# Nanobody substitutions against a predicted Neisseriaceae ester cyclase

The target, a predicted ester cyclase from Neisseriaceae: MTLTPNQQNVVDFYDMVFNQHKAAEAAEQYLADDYIQHNPTLADGKDGFVASVSPILAAVPTLRAEIKRVIAQDDLVVLHVHMKMHEADIGKAIVDIFRVNADGKLSEHWDVIQDIPEQAANGNGMF

The starting nanobody: QVQLQESGGGLVQAGGSLRLSCAASGNTDGIFFTGWYRQAPGKEREFVAAIQGVGMTFYADSVKGRFTISRDNAKNTVYLQMNSLKPEDTAVYYCASGNLEYWGQGTQVTVSS

A model of the two together, with the target as the first chain:
């Protein structure tokens, strides 16, 4: 089963931002004009997304994000993501939640972010 | 429109500590990113650490576990706590903000063996 249109739009947006480092283009193509940000470290709105994310992409041109799982319910799409500053980085584990509106634009975002610890109580990894 | 001023550099023996400060002034509205970079003589400038917003942090592998970046929003100041310093950490340290549009003048850190 391939991704739904909503799932595909979220995946394409995420890849364009964090793997292609084209945050401004991605925001213009995929974010709704009334985009709402709930991550307290990012500024609100489409322009706030670009202003908040672009500096870290410029600072870390090797930053990449691997989408491990895509889950959808109703108008929400959830990504389970391994973000790394470079190939050997242990990285961060991220869950991103996006709302997709009737026009197929991403209109709202929440996330939780965890630094991946070097030591763990089990041997299963975080993905 | 934004001015960045580094301070806290100096000469320290290997294994020692220093705390660098990056104070921001001017029109700081919408400045959520601050990064530290360093440049040793004859080398390319390299990324050291960054803080986004109130607590999302990034570190180069060479400093992870030894350096800690933090922010004091009341003072519009970002700090780089540098512990367990090595001669290889010797460089001019610069802070940067915006989409790397604004840079400080740099502060020298020299780590002697």
């Amino acid at each position: 089963m391939t991704l739904t249109p909503n799932q595909q739009n979220v995946v394409d947006f995420y890849d364009m931002v964090f793997n292609q480092h084209k945050a401004a283009e991605a925001a213009e193509q995929y974010l709704a004009d009334d985009y709402i940000q709930h991550n307290p470290t990012l500024a609100d709105g489409k322009d706030g997304f670009v202003a908040s994310v672009s500096p870290i992409l410029a600072a870390v041109p090797t930053l990449r994000a691997e989408i491990k799982r895509v889950i959808a319910q109703d108008d929400l799409v959830v990504l389970h993501v391994h973000m790394k500053m470079h190939e050997a980085d242990i990285g961060k584990a991220i869950v991103d939640i996006f709302r997709v509106n009737a026009d197929g634009k991403l209109s709202e975002h929440w996330d939780v972010i965890q630094d991946i610890p070097e030591q763990a109580a089990n041997g299963n990894g975080m993905f | 429109q934004v001015q960045l001023q580094e301070s806290g550099g100096g000469l320290v023996q290997a294994g020692g500590s220093l705390r660098l400060s990056c104070a921001a002034s001017g029109n700081t509205d919408g400045i959520f990113f601050t990064g530290w970079y360093r440049q040793a003589p004859g080398k390319e400038r390299e990324f050291v650490a960054a803080i986004q917003g109130v607590g999302m942090t990034f570190y180069a592998d060479s400093v992870k576990g030894r350096f800690t970046i933090s922010r004091d929003n009341a003072k519009n100041t970002v700090y780089l706590q540098m512990n367990s310093l090595k001669p290889e950490d010797t460089a001019v340290y610069y802070c940067a903000s915006g989409n790397l549009e604004y840079w400080g003048q740099g502060t020298q850190v020299t780590v002697s063996s």

The target's site centres on a helical stretch carrying S52, S54, P55, I56, A58 and A59. Around it lie loop residues, including T41, L42, A43, M85, H86 and D89, and the strand residues K92 and I113. Numbering is sequential along each chain, with no antibody scheme.

All structures and binding effects here are computed predictions, not experimental measurements. Each candidate is built on the running best and compared with it.

## Q52R and N99S

With Q52R in CDR2 and N99S in CDR3, computed binding goes down. Glutamine hydrogen-bonds to the backbone of target S52, whereas arginine lies against target L42. Serine gives up asparagine's packing on target S54, and binder F33 and L100 lose their contacts with target A59 and A58, respectively. The starting design stays.

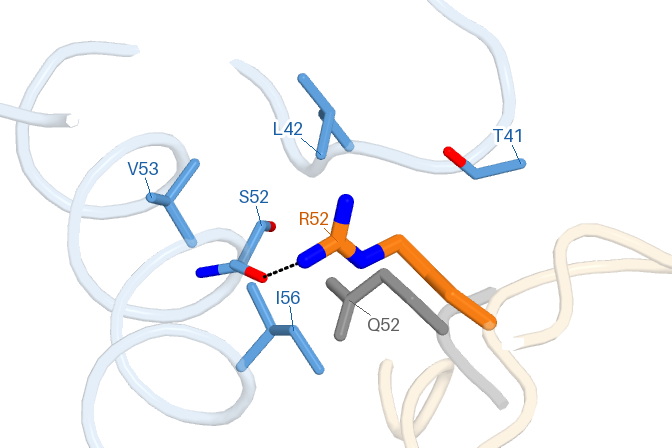
Q52R beside target T41, L42, S52, V53 and I56, with the old side chain gray, the new one orange and target residues blue. Throughout, dashed lines are the polar contacts of just the one model drawn; the text goes by what most predictions agree on, which may be fewer bonds.

## F33M and G53Q

F33M in CDR1 with G53Q in CDR2 is far inferior by the score. The original F33 ring covers target P55, I56 and A59, a nonpolar patch that flexible methionine may fit less well. No reliable pose emerges, so glutamine's effect near target T41 is unknown.

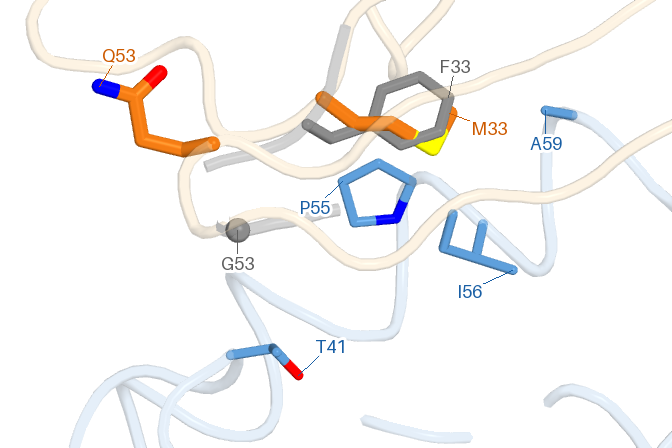
F33M and G53Q with target T41, P55, I56 and A59.

## Q52I and N99A

Combining Q52I and N99A lowers computed binding. Isoleucine trades the hydrogen bond to target S52 for packing on target T41 and I56. Alanine only grazes target P55, and binder F33 loses target A59. Shortening position 99 again accompanies a decline, though its share is unclear.

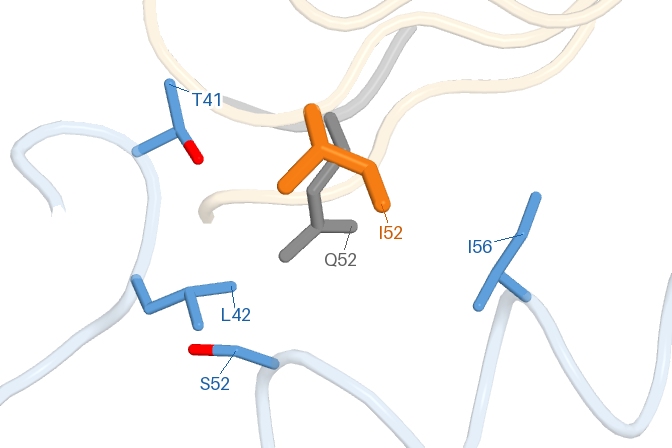
Q52I with target T41, L42, S52 and I56.

## F33W and F58T

Computed binding falls sharply with F33W and F58T. Binder F58, in CDR2, spans target I56, M85 and K92. Threonine is probably too short to do that, and tryptophan may crowd the helix, but the model cannot place this candidate with confidence.

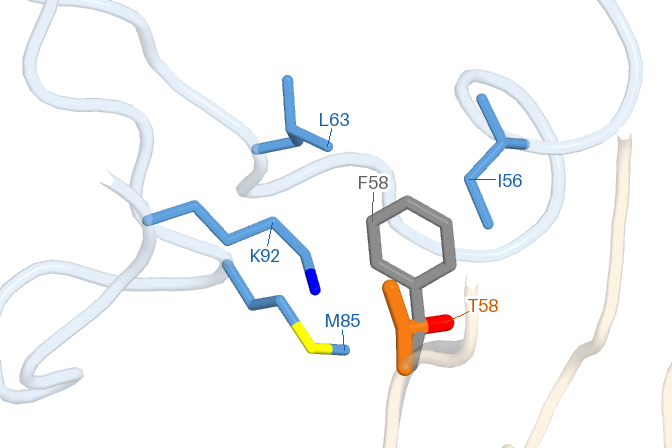
F58T, laid onto the earlier design's pose, with target I56, L63, M85 and K92.

## G53F

G53F alone sends computed binding up. Glycine has no side chain and hardly reaches target T41, while phenylalanine packs against it. Covering the threonine plausibly outweighs the contact lost between binder F47 and target A59. This becomes the running best.

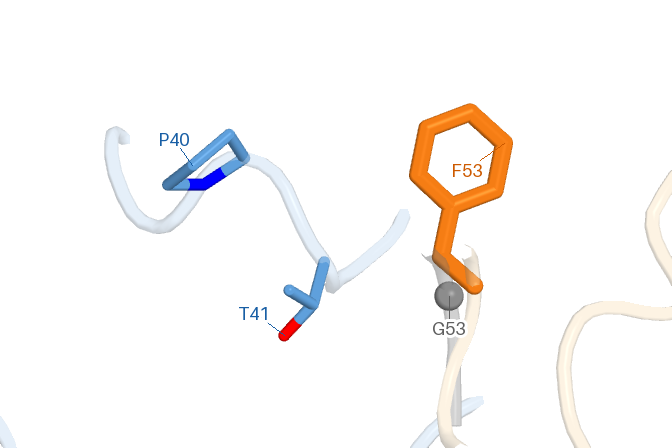
G53F with target P40 and T41.

## F32Y and F58N

The candidate carrying F32Y in CDR1 and F58N is far inferior by the score. Its pose is uncertain. The F32 ring that rests on target A43 gains a hydroxyl, and the ring at 58 becomes a small amide, probably a poor partner for target I56 and M85.

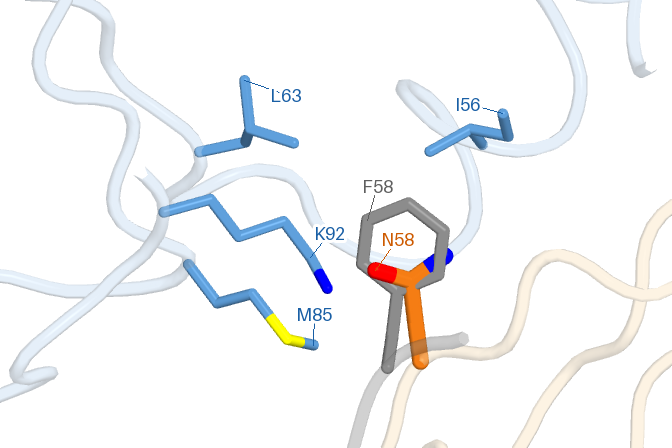
F58N with target I56, L63, M85 and K92.

## F32N

With F32N, computed binding drops steeply. Asparagine surrenders the ring's packing on target A43 and merely brushes A43 and S52, while binder Q52 loses target L42. In this setting the amide seems to gain nothing to replace the nonpolar contact.

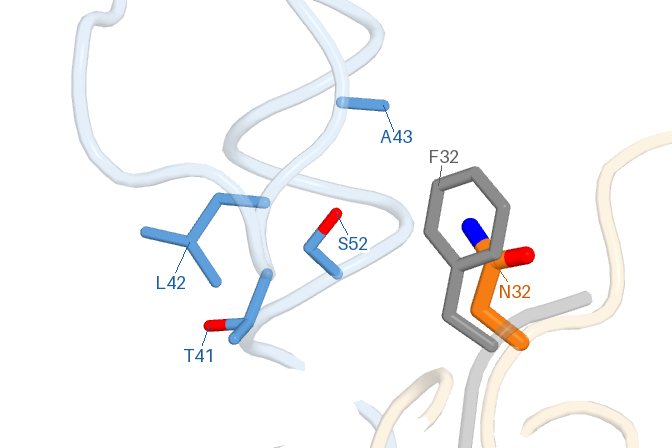
F32N with target T41, L42, A43 and S52.

## M56L and L100Y

M56L in CDR2 and L100Y in CDR3 take computed binding far down. Beforehand, M56 sits loosely by target T41, I56 and I113, and L100 rests on target A58. With no dependable new pose, the contacts do not explain the loss.

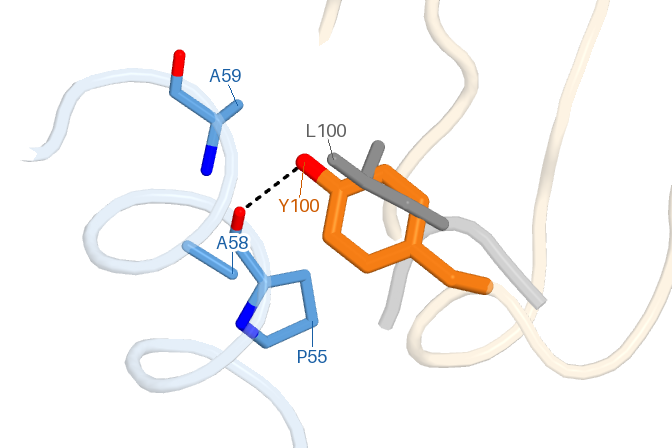
L100Y with target P55, A58 and A59.

## F33I and Q52T

F33I paired with Q52T is much inferior by the score. In the running best, Q52 hydrogen-bonds to the backbone of target T41 and S52 and packs on T41, L42 and I56. Threonine has less reach, and isoleucine lacks the flat face of F33. Either could matter, but the candidate's placement is unresolved.

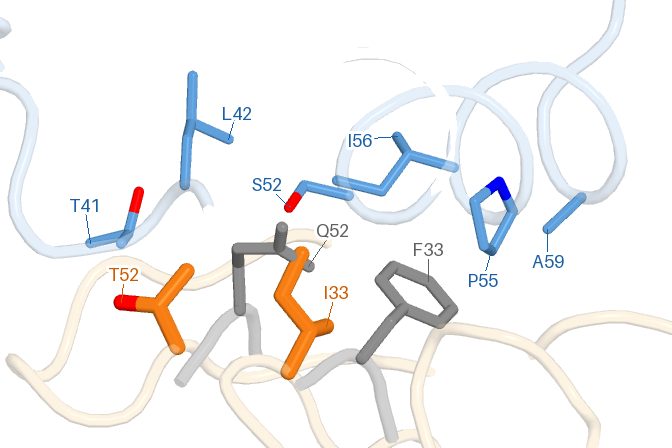
Q52T and F33I with target T41, L42, S52, P55, I56 and A59.

## Y59V and L100H

Y59V in CDR2 together with L100H raises computed binding. Valine, like tyrosine, scarcely meets target M85. Histidine extends leucine's contact with target A58 to P55 and A59, as a flat ring can along a helix. Binder F47 gains target A59 and V60, and binder D61 packs on target H86, although Q52 loses its bond to target T41. Neither substitution is tested alone, and both enter the running best.

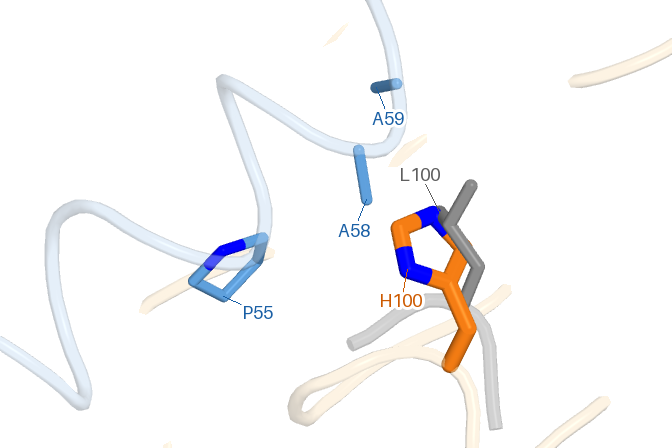
L100H with target P55, A58 and A59.

## F33Y and F53L

For F33Y with F53L, computed binding goes down heavily. Tyrosine keeps target P55 and I56 but loses A59, and leucine barely reaches target T41. New contacts appear from binder Q52, V54 and M56 to target T41, P40 and K92, respectively. They apparently cannot make up for what the phenylalanines provide.

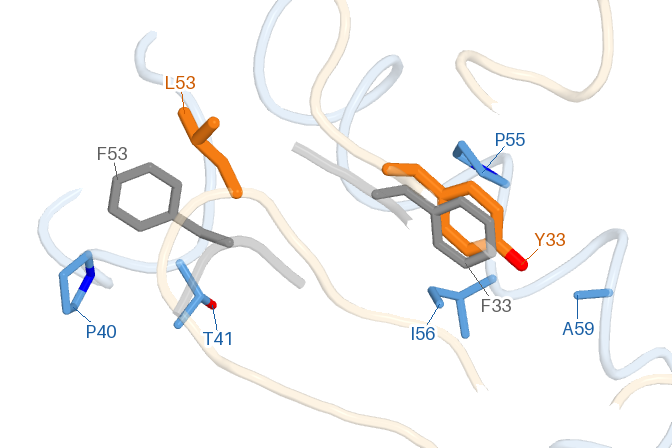
F33Y and F53L with target P40, T41, P55, I56 and A59.

## M56T

M56T by itself proves far inferior by the score. Methionine makes only glancing contact with target T41 and I113, yet threonine leaves no trustworthy pose. Those contacts do not account for so large an effect; a short, branched side chain might alter the shape of CDR2.

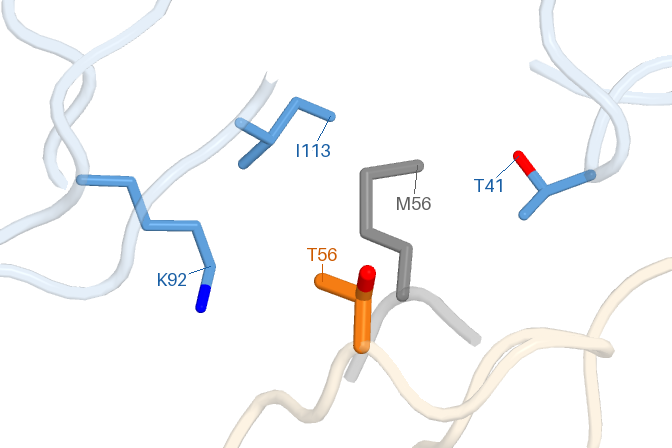
M56T with target T41, K92 and I113.

## F32N and Q52L

When F32N is joined by Q52L, computed binding goes up. Leucine gives up glutamine's packing on target T41 and L42 and its bond to target S52, settling on target I56. Asparagine leaves target A43 and hydrogen-bonds to S52 and the T41 backbone, while binder M56 now packs on target I113.

Since F32N alone fares badly, its value depends on context. Removing glutamine may free these polar partners for asparagine, although Y59V and L100H are now present too. The pair joins the running best.

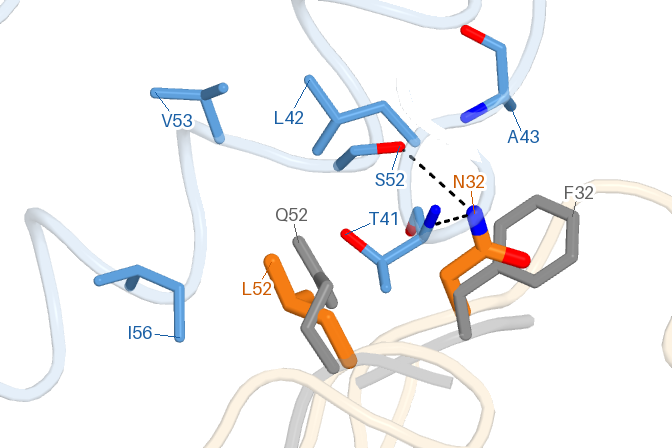
Q52L and F32N with target T41, L42, A43, S52, V53 and I56.

## N99A and H100L

N99A and H100L bring a large fall in computed binding. Asparagine packs on target S54 and P55, but alanine only skims P55. Leucine keeps P55 without histidine's contact to target A59. Binder N32 also loses its bond to target S52, suggesting that CDR3 helps to position CDR1.

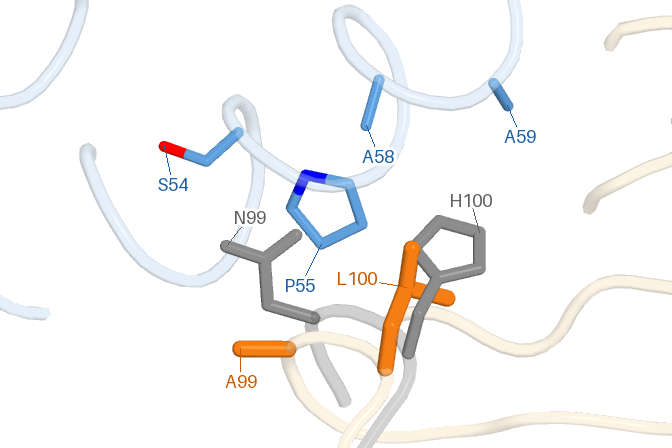
H100L and N99A with target S54, P55, A58 and A59.

## L52N and G55H

By the score, L52N with G55H in CDR2 is greatly inferior. Asparagine puts a polar group where leucine meets target I56, and histidine adds bulk where glycine lies near target T41. Both explanations are tentative because no convincing pose is found.

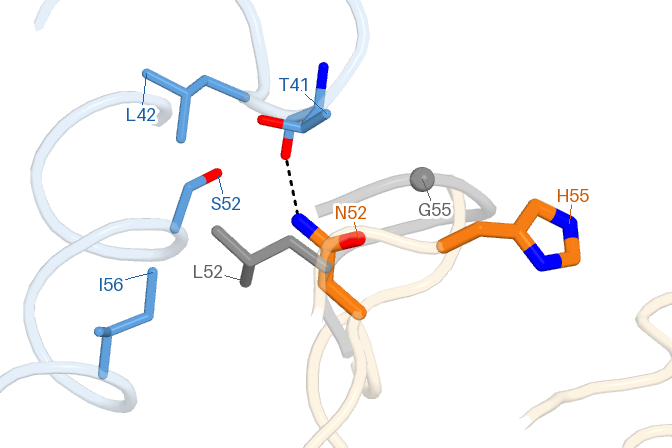
L52N and G55H with target T41, L42, S52 and I56.

## G55Y and F58L

Computed binding declines steeply with G55Y and F58L. Tyrosine adds packing on target T41, but leucine retains only target M85, losing I56 and K92. Binder N32 loses its bond to target S52 as well. Being nonpolar may not be enough at position 58.

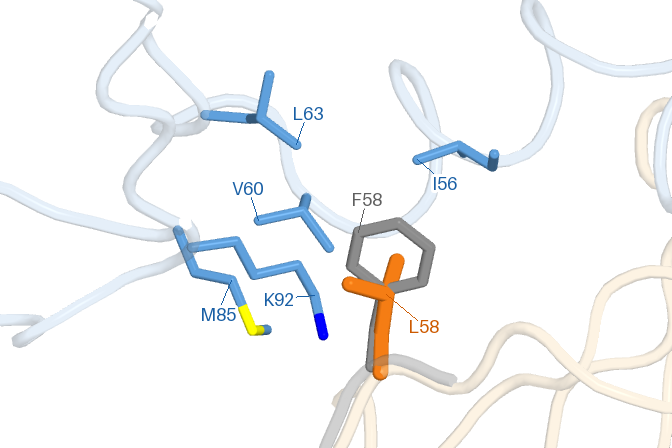
F58L with target I56, V60, L63, M85 and K92.

## The resulting design

The overall best carries F32N, Q52L, G53F, Y59V and L100H: QVQLQESGGGLVQAGGSLRLSCAASGNTDGINFTGWYRQAPGKEREFVAAILFVGMTFVADSVKGRFTISRDNAKNTVYLQMNSLKPEDTAVYYCASGNHEYWGQGTQVTVSS

Its computed binding is far above that of the start, and its interface is modelled with confidence.

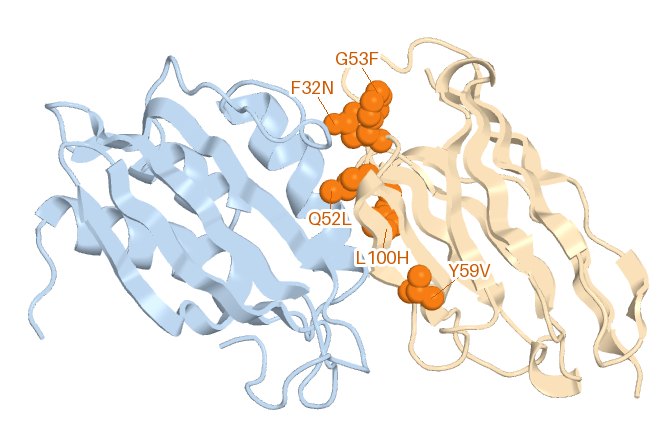
The whole final complex, with the target pale blue, the binder pale orange and side chains that differ from the start as orange spheres.

## What this target wants from a binder

The predictions favor broad nonpolar cover of the helix and its neighbours. Binder F33 lies on target P55, I56 and A59, binder F58 on target I56, M85 and K92, and framework F47 on target A59, V60 and M85. Binder L52 adds to the cover of target I56, while N99 and H100 follow the helix along S54, P55 and A59.

At target T41, they favor a ring at binder 53 and methionine at 56, which also reaches target I113. Binder N32 supplies hydrogen bonds to target T41 and S52, but is favored only in the design that also has L52. Other polar contacts come from the start: the binder T57 backbone bonds to target K92, binder D61 bonds to target H86 despite the nearby like charge of D89, and binder K64 forms a salt bridge with D89.

The clearest changes to avoid are M56T and unaccompanied F32N. Replacing F33 or F58, shortening N99 and adding bulk at G55 also go with weaker predicted binding, though each is seen only alongside another substitution.